# Designing a Minibinder Against a Bacterial Haloacid Dehalogenase

The target is a haloacid dehalogenase from bacteria, and the binder is a 77-residue minibinder.

Target sequence: MATALLPDKLDPQRLAFDIDGVVADIMTTFIDLARERYKLHHLRYEDIVDFDLARCLQMDEAVIWEILELLLNRPDELAIALMPHAAPVLTRLAKENPLLFVTARDRAEPIFNWLIKNLPEASPTAIRVIATGDPDLKLDYLQTHKIAYFVEDRLETCFQLAHHGIQPLVFDQPWNRRRHHSFPVIYSWRDLDRILF

Starting binder sequence: MTEEDLEALIKQSKKFLKQDPENKEEVFRELKRLEELFEEVKRKGLGKDSPLSKEAEAVAEELRKKYNKLRFKEDGF

Predicted structure:
């Protein structure tokens, strides 16, 4: 069965974004840190086929947690890149619409600082980050802000949102390809560019 | 709420952490209670560099690390 088609046109005021794995390429930085600090040179991005990293990566669980803590607490001090083509799309959107990011991170400030550093041509006042602390809590904030479409890489969250009438747009990643779903898929920010402009 | 209230909550949170809690919702509630009280006491004049402030920050960091470890185990990265 084919995945659903992307909508032809999308109201930017009804759209919000996850950050990690959608805007922020955190898992490339995860692998870079694993290589640099723990000499784990065999890890590849394509090996990250599960949200439970211990189930898909051959490495010590304690090392996984150490790296994840850095990505959570010091994202603006790390060389975390934006996903390809995210900057021009987000910058253009920000000129006419506030950008709403909803993340399961437990604090907004570190990742907000990372966003403003990496989107220097977008006004900081156009960027809003809601840190829910739990992926299950994203629904409440999205409903409160009347969001109809949410770009997300975590399929469990996508299923929850769809059940409550919010259309998930799955951002394609190795860790969400193995489970069946019929939601529209975003393969790159170029797909988002096409449906927004 | 006072500095004495903050000192008591810090002591409670340290005891809670020593019990190696396994429920992420309980850890999150403890963290938010500590952060809310800390912010209130700071608004009432507690210096940001005082020993009490540094202790509150350290305990909040430990609660946060514990919460995120439990969250990642349950929900993925």
């Amino acid at each position: 069965m084919a995945t659903a088609l992307l909508p032809d046109k999308l109201d930017p005021q009804r759209l919000a974004f996850d950050i990690d794995g959608v805007v922020a390429d955190i898992m490339t930085t995860f692998i870079d840190l694993a290589r640099e600090r723990y000499k784990l040179h065999h890890l590849r991005y394509e090996d990250i086929v599960d949200f439970d990293l211990a189930r898909c990566l051959q490495m010590d669980e304690a090392v996984i947690w150490e790296i994840l803590e850095l990505l959570l607490n010091r994202p603006d001090e790390l060389a975390i890149a934006l996903m390809p083509h995210a900057a021009p799309v987000l910058t253009r959107l920000a000129k006419e619409n506030p950008l709403l990011f909803v993340t399961a991170r437990d604090r907004a400030e570190p990742i907000f600082n990372w966003l403003i550093k990496n989107l220097p041509e977008a006004s900081p006042t156009a960027i809003r980050v809601i840190a829910t602390g739990d992926p299950d809590l994203k629904l409440d904030y999205l409903q409160t802000h009347k969001i109809a479409y949410f770009v997300e890489d975590r399929l469990e969250t996508c299923f929850q949102l769809a059940h409550h009438g919010i259309q998930p747009l799955v951002f394609d990643q190795p860790w969400n390809r193995r489970r069946h779903h019929s939601f529209p898929v975003i393969y790159s920010w170029r797909d988002l560019d096409r449906i927004l402009f | 709420m006072t500095e004495e209230d903050l000192e008591a909550l810090i002591k409670q949170s340290k005891k809670f952490l020593k019990q190696d809690p396994e429920n992420k919702e309980e850890v999150f509630r403890e963290l938010k209670r500590l952060e809310e009280l800390f912010e209130e006491v700071k608004r009432k004049g507690l210096g940001k560099d005082s020993p009490l402030s540094k202790e509150a920050e350290a305990v909040a960091e430990e609660l946060r690390k514990k919460y995120n470890k439990l969250r990642f185990k349950e929900d993925g990265f």

The structures and outcomes below are all a prediction model's view of the interface; none was measured in a lab.

## Binder helix 3 against the Gly133 loop

The starting design was the first incumbent, the best design so far. The first mutant carried two mutations in binder helix 3, A60L and Y67H. Ala60 had no steady contact with the target. Tyr67 packed on Asp106 and Gly133, two target loop residues, and its side chain hydrogen-bonded to the backbone of Gly133. Together the mutations were predicted to boost binding, and both were carried forward. His67 kept the hydrogen bond and the packing on Gly133 but left Asp106, while Leu60 still touched nothing steadily. Elsewhere, the binder's Phe28 now packed on target Asp106 and Thr132, and its Arg71 hydrogen-bonded to the backbone of Ala104, though Arg64 lost its salt bridge with Asp106. Histidine probably suited this spot because it is smaller than tyrosine yet still polar, but the two mutations were never separated.

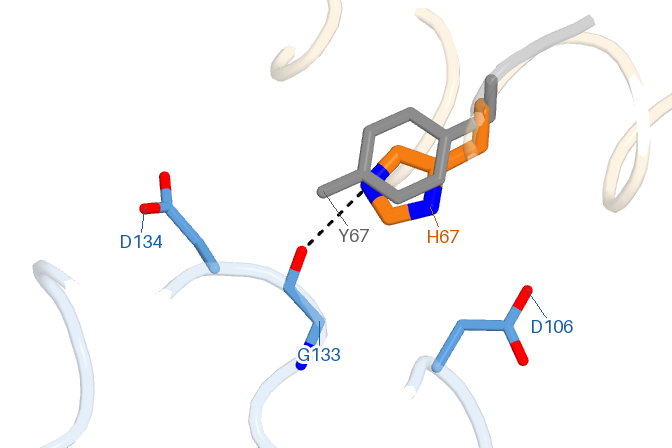
Y67H beside target residues Asp106, Gly133 and Asp134, with the old side chain in gray, the new one in orange and the target's residues in blue. Only one of the repeated predictions is pictured each time, with dashes for its possible hydrogen bonds; the text follows the consensus of the predictions, so the two can differ.

The next mutant combined L31R in binder helix 2 with N68D in helix 3. Leu31 packed on target Asp106, and Asn68 packed on Leu72, in a target helix. This pair was computed to be strongly unfavorable, so the incumbent stayed. Arg31 made only slight contact with Asp106, Asp68 came close to the target's Glu69 and Asp106, and the whole pose shifted, losing the salt bridge between the binder's Lys24 and target Asp134. A likely contributor was repulsion, since Asp68 put a negative charge near two others.

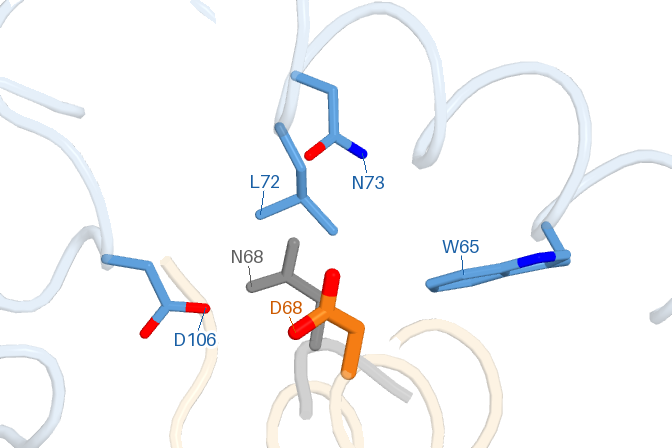
N68D near target residues Trp65, Leu72, Asn73 and Asp106.

H67F and D75M came next, both in helix 3. In the incumbent, His67 held the backbone of Gly133. Asp75, near the binder's C-terminus, formed a salt bridge with target Arg154, hydrogen-bonded to it through its own backbone, and packed on Pro135, despite lying close to the like-charged Asp134. The mutant was expected to hurt binding badly and was dropped. Neither new residue could be placed with confidence, so there are no new contacts to read. Chemically, phenylalanine cannot make the side-chain hydrogen bond and methionine cannot make the salt bridge, which may account for the loss, though not for each mutation's share.

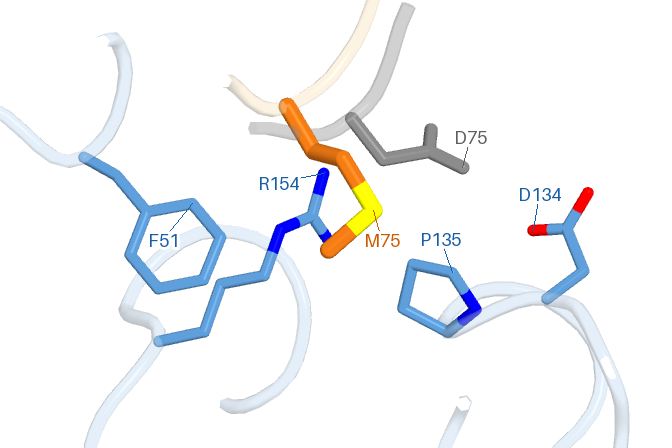
D75M near target residues Phe51, Asp134, Pro135 and Arg154.

## Binder helix 2 beside the Asp106 loop

The following mutant paired F28Y in helix 2 with K65V in helix 3. Phe28 packed on three target loop residues, Asp106, Thr132 and Gly133, while Lys65 only grazed the target's Glu69. Predicted binding was reduced, and the incumbent was kept. Tyr28 gained a side-chain hydrogen bond to the backbone of Thr132 but packed only on Gly133. Val65 did pack on Glu69, which also had the binder's like-charged Glu61 close by. Perhaps the new hydrogen bond did not repay the lost packing, but K65V may have mattered too.

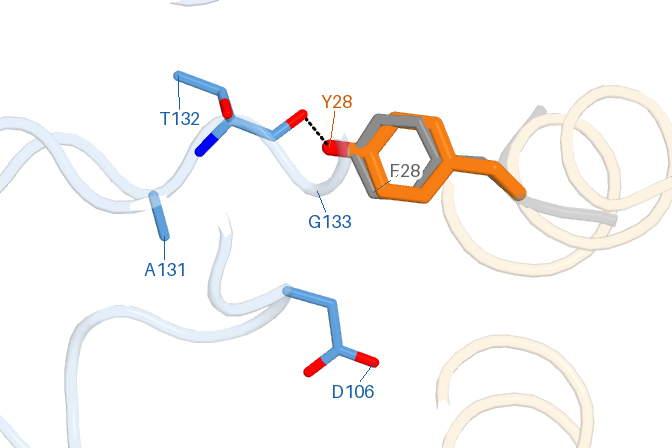
F28Y near target residues Asp106, Ala131, Thr132 and Gly133.

Position 28 changed again in F28R, this time alongside N68R. Phe28 still packed on Asp106, Thr132 and Gly133, and Asn68 on Leu72. Binding was predicted to be greatly diminished, and neither mutation was kept. Arg28 left its old partners for a faint touch on Leu137. Arg68, by contrast, packed on Trp65, Leu72 and Asp106 and formed salt bridges with Glu69 and Asp106. Meanwhile, the binder's His67 lost its hydrogen bond to Gly133, and Asp75 its backbone hydrogen bond to Arg154. The new salt bridges evidently did not compensate, possibly because a charged residue had replaced the aromatic Phe28.

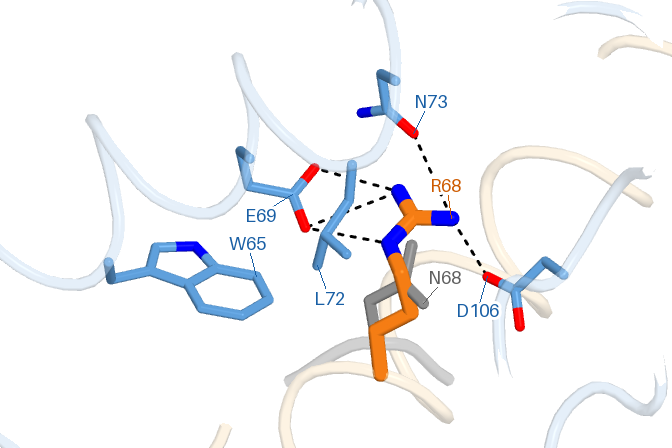
N68R near target residues Trp65, Glu69, Leu72, Asn73 and Asp106.

E35N was tested alone. Glu35, in helix 2, made marginal contact with target Arg107, a loop residue. The mutation was computed to be unfavorable, and Glu35 stayed. Asn35 had no steady contact, and the hydrogen bond from the binder's Arg71 to the backbone of Ala104 disappeared. The simplest inference concerns charge: glutamate can attract Arg107, whereas asparagine is neutral.

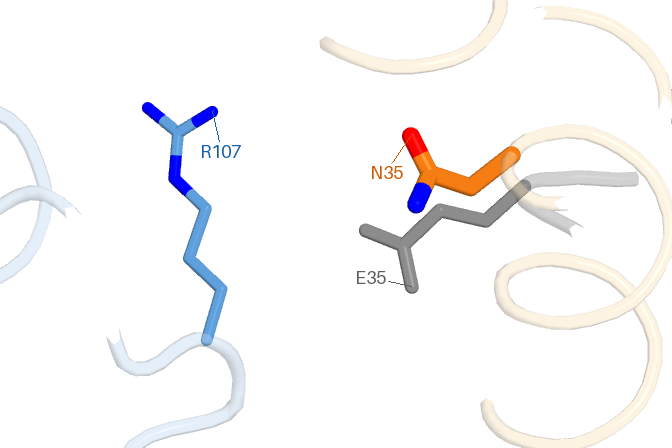
E35N near target residue Arg107.

## The C-terminal tail and the Trp65–Leu72 surface

F77Q, another single mutation, altered the binder's last residue. Phe77 packed on the target's Met27, Ile48, Phe51, Leu53 and Trp175, and its backbone hydrogen-bonded to that of Phe51. The change was expected to hurt severely, so Phe77 was retained. Gln77 made no steady contact, and the pose shifted: the binder's Lys24 turned to Asp136, Phe28 to Leu137, and His67 to Asp134. A polar side chain is probably a poor match for such a hydrophobic set of neighbors.

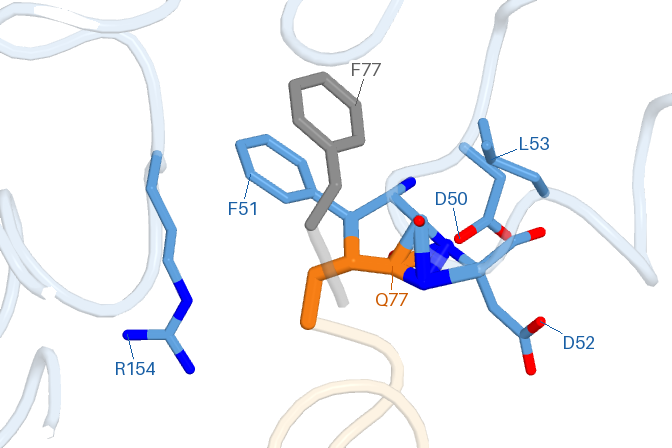
F77Q near target residues Asp50, Phe51, Asp52, Leu53 and Arg154, with the old binder laid onto the new pose.

F72I was also made alone. Phe72, in helix 3, packed on Trp65, Leu68 and Leu72, all on target helices. Here predicted binding was improved, and Ile72 joined the incumbent. The isoleucine packed on the same three residues, and the binder's Asn68 gained a hydrogen bond to Asn73. Isoleucine is smaller but still hydrophobic, which fits the preserved packing; the contacts do not fully explain why it came out ahead.

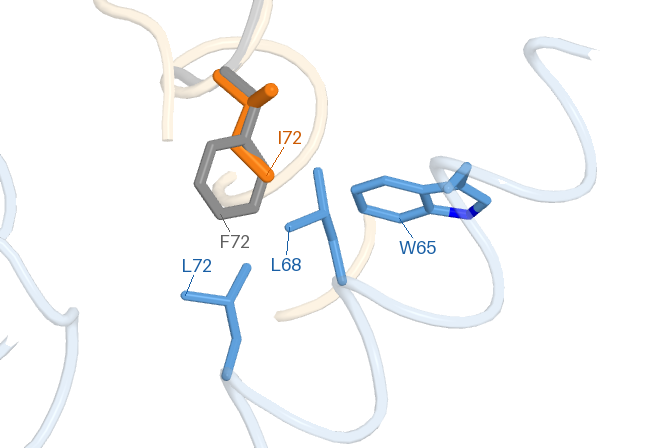
F72I near target residues Trp65, Leu68 and Leu72.

The tail was changed at two neighboring positions in G76M and F77L. Gly76 barely met target Phe51, while Phe77 packed on Ile26, Met27, Ile48, Phe51, Leu53 and Trp175 and kept its backbone bond to Phe51. The pair was computed to be highly unfavorable and was not adopted. Neither new side chain had a trustworthy position. Leucine is hydrophobic but lacks phenylalanine's aromatic ring, and methionine is far bulkier than glycine; either difference could have contributed.

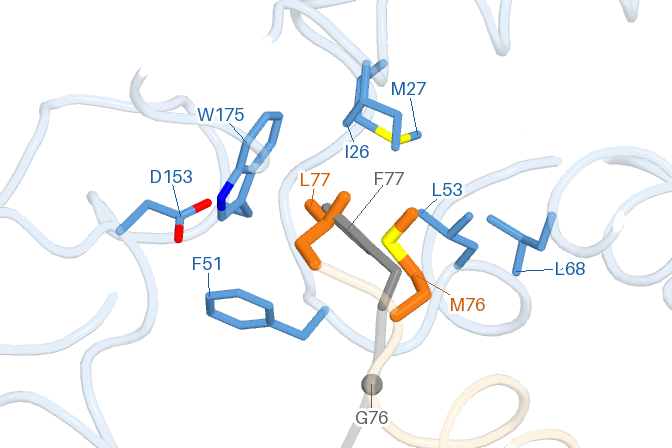
F77L and G76M near target residues Ile26, Met27, Phe51, Leu53, Leu68, Asp153 and Trp175.

## From the start of helix 2 to the middle of helix 3

E22Q altered a loop residue just before binder helix 2. Glu22 had no steady contact with the target. Predicted binding was unchanged, and the incumbent remained as it was. Gln22 made no steady contact either, so removing this negative charge apparently mattered little.

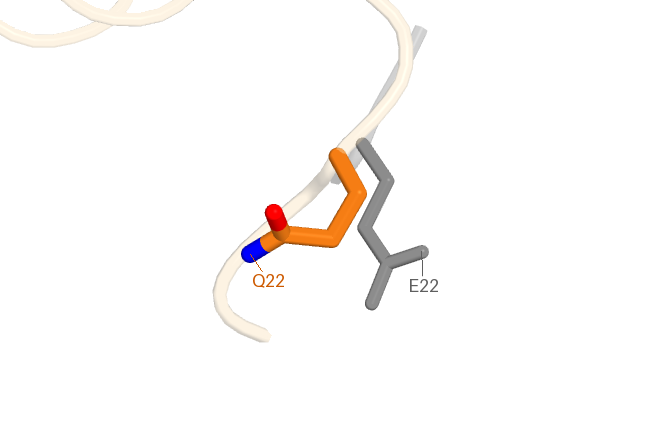
E22Q, with no target residue close enough to be drawn.

Two adjacent helix 3 residues changed in H67S and N68Y. His67 hydrogen-bonded to the backbone of Gly133 and packed on it; Asn68 packed on Trp65 and Leu72 and hydrogen-bonded to Asn73. The mutant was predicted to diminish binding sharply, and both original residues were kept. With neither replacement confidently placed, the contacts cannot show why. Size is one possibility, since serine is much smaller than histidine and tyrosine much larger than asparagine.

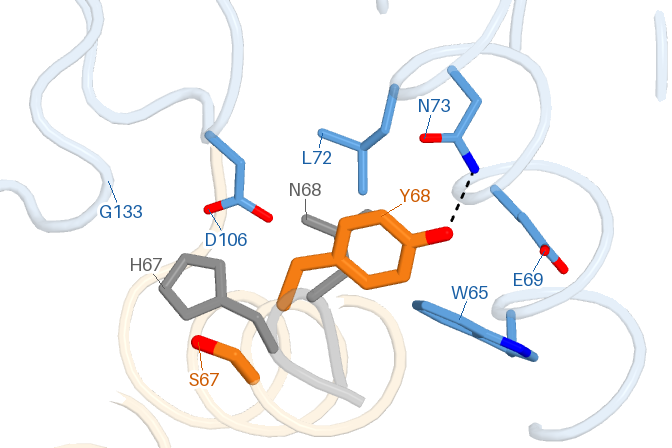
N68Y and H67S near target residues Trp65, Glu69, Leu72, Asn73, Asp106 and Gly133.

R64M was then combined with F77L. Arg64, in helix 3, packed on target Arg107 despite their like charges. Phe77 held its usual hydrophobic neighbors and the backbone of Phe51. The outcome was computed to be about even with the incumbent, which was retained. Met64 packed on Leu72, Asn73 and Asp106, but Leu77 lost all steady contact and the pose shifted. The binder's Glu35 and Glu57 gained salt bridges with Arg107 and Arg74, while His67 and Asn68 lost their hydrogen bonds. Gains and losses may have offset each other, so this result does not show that leucine replaces Phe77 in the original pose.

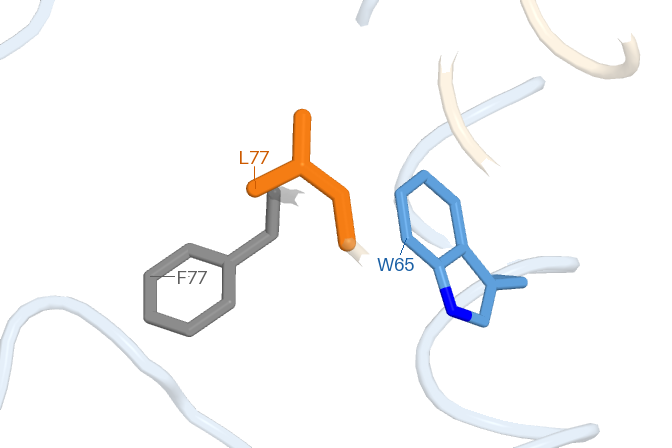
F77L near target residue Trp65, with the old binder laid onto the new pose.

In the next mutant, N68T and R71Q both fell in helix 3. Asn68 packed on Trp65 and Leu72 and bonded to Asn73, while Arg71's side chain hydrogen-bonded to the backbone of Ala104. The pair was expected to help, and both mutations were carried forward. Thr68 and Gln71 reproduced every one of those contacts. The binder's Glu61 also gained a salt bridge with Arg74, and Phe77 now packed on Leu68 as well. Both replacements are polar, which fits the surviving hydrogen bonds, but the contacts do not reveal which mutation brought the gain.

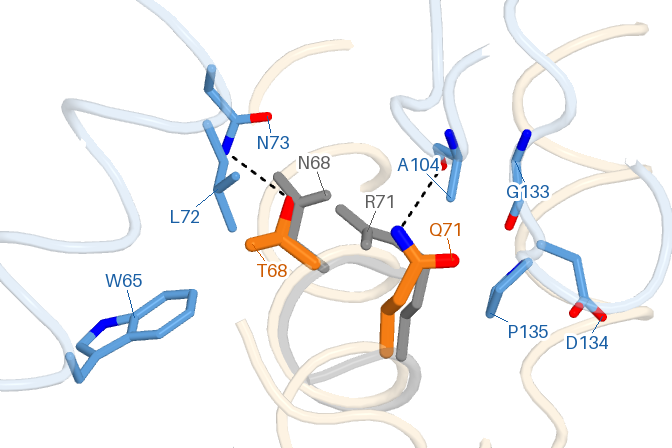
N68T and R71Q near target residues Trp65, Leu72, Asn73, Ala104, Gly133, Asp134 and Pro135.

## Elsewhere along helices 2 and 3

Helix 2 was revisited with F28M and E35W. Phe28 packed on Asp106, Thr132 and Gly133, and Glu35 lightly touched Arg107. Binding was predicted to be much weaker, so the incumbent held. Met28 still packed on Asp106 and Gly133 but not Thr132, and Trp35 found no steady partner. The binder's Leu31 and Lys32 also lost their contacts with Asp106. Losing the aromatic ring at 28 and the negative charge at 35 are both plausible causes, and this mutant cannot separate them.

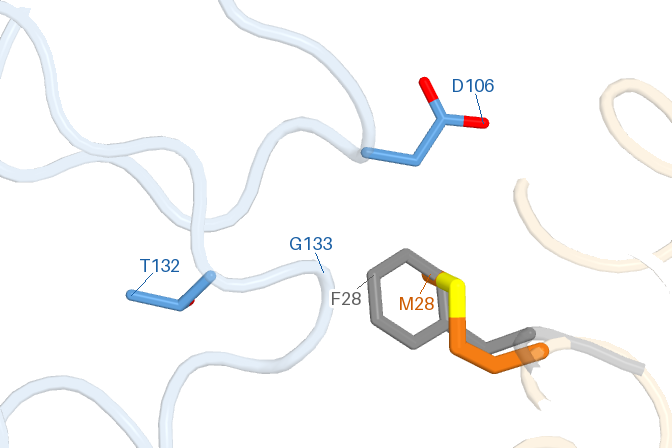
F28M near target residues Asp106, Thr132 and Gly133.

L70I replaced a helix 3 residue that had no steady target contact. Predicted binding was unchanged, and Leu70 stayed. Ile70 made no steady contact either, as might be expected when one hydrophobic residue replaces another of the same size away from the target.

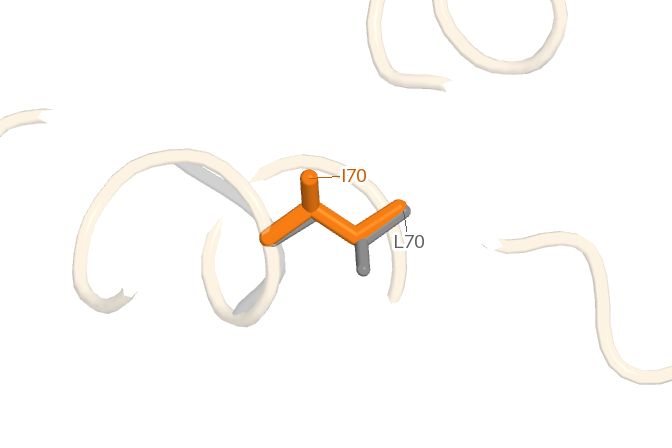
L70I, with no target residue close enough to be drawn.

R43K changed a helix 2 residue that likewise lacked steady contact. It was computed to be neither favorable nor unfavorable, and was not carried forward. Lys43 remained clear of the target, and the positive charge was preserved.

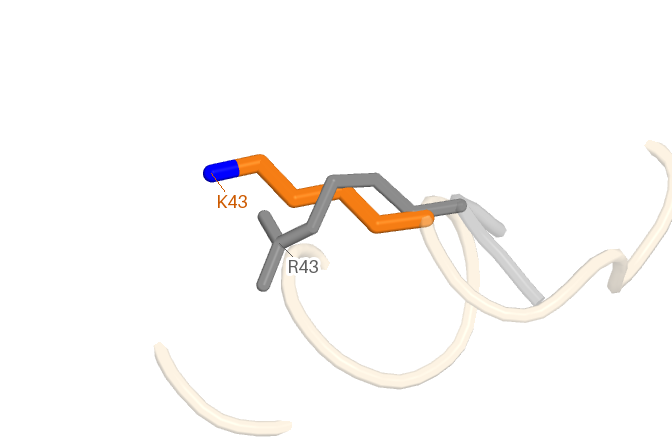
R43K, with no target residue close enough to be drawn.

The last mutant joined E30Q to R43K, both in helix 2 and both at positions without steady contacts. Once more, binding was predicted to stay level, and the incumbent stood. Neither Gln30 nor Lys43 gained a steady contact, so losing the negative charge at position 30 had no visible consequence at the interface.

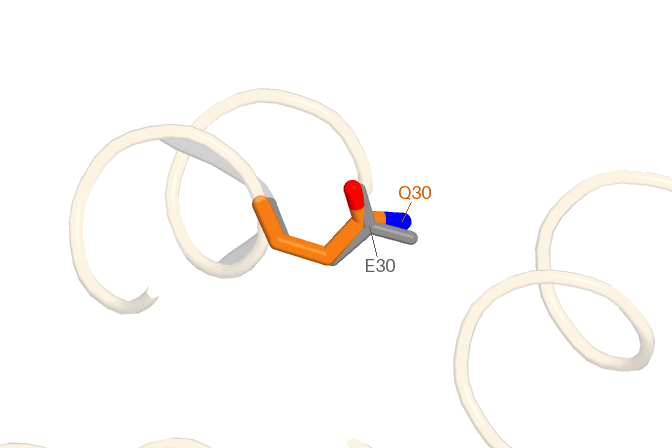
E30Q, with no target residue close enough to be drawn.

## The final design and what this target wants

The overall best was the incumbent carrying A60L, Y67H, N68T, R71Q and F72I. It is predicted to bind far better than the starting design.

Final binder sequence: MTEEDLEALIKQSKKFLKQDPENKEEVFRELKRLEELFEEVKRKGLGKDSPLSKEAEAVLEELRKKHTKLQIKEDGF

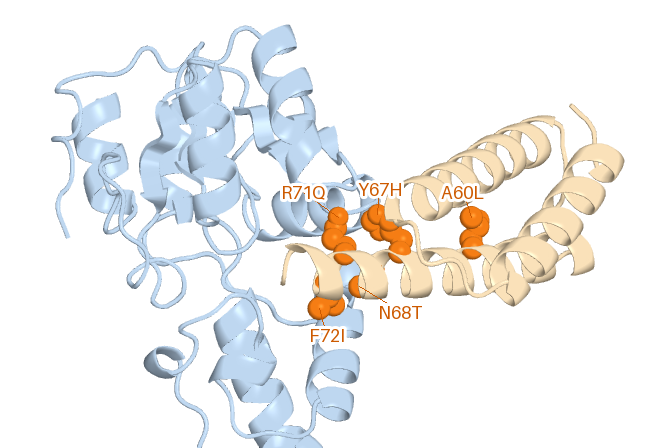
The whole final complex, with the target in pale blue, the binder in pale orange and the side chains that differ from the start as orange spheres.

The predictions favor anchoring the binder's tail with an aromatic residue. Phe77 sits among the target's Ile26, Met27, Ile48, Phe51, Leu53, Leu68 and Trp175, and glutamine alone was sharply unfavorable there. Leucine is less certain: it was tested only in pairs, once with a large loss and once level in a shifted pose. At position 72, facing Trp65, Leu68 and Leu72, a hydrophobic residue is needed, and isoleucine was favored over phenylalanine.

Near the Asp106 and Gly133 loops, phenylalanine at 28 outranked tyrosine, arginine and methionine, though each came with a second mutation. Position 67 seems to want a polar side chain that can reach the backbone of Gly133. Histidine was the best seen, again only in combinations. At 68, a small polar residue such as threonine looks suitable; aspartate, arginine and tyrosine all appeared in much weaker pairs. Glutamine at 71 can hold the backbone of Ala104 without a charge.

Charge also deserves care. Glutamate at 35, near Arg107, was favored over asparagine. Asp75 is worth keeping for its salt bridge with Arg154, although its replacement was tested only alongside H67F. Extra negative charge near Glu69 and Asp106 is best avoided, while new salt bridges there did not rescue a mutant that had lost Phe28. Changes at positions 22, 30, 43 and 70, away from the target, made no predicted difference, so the contacting positions are the better place to look for gains.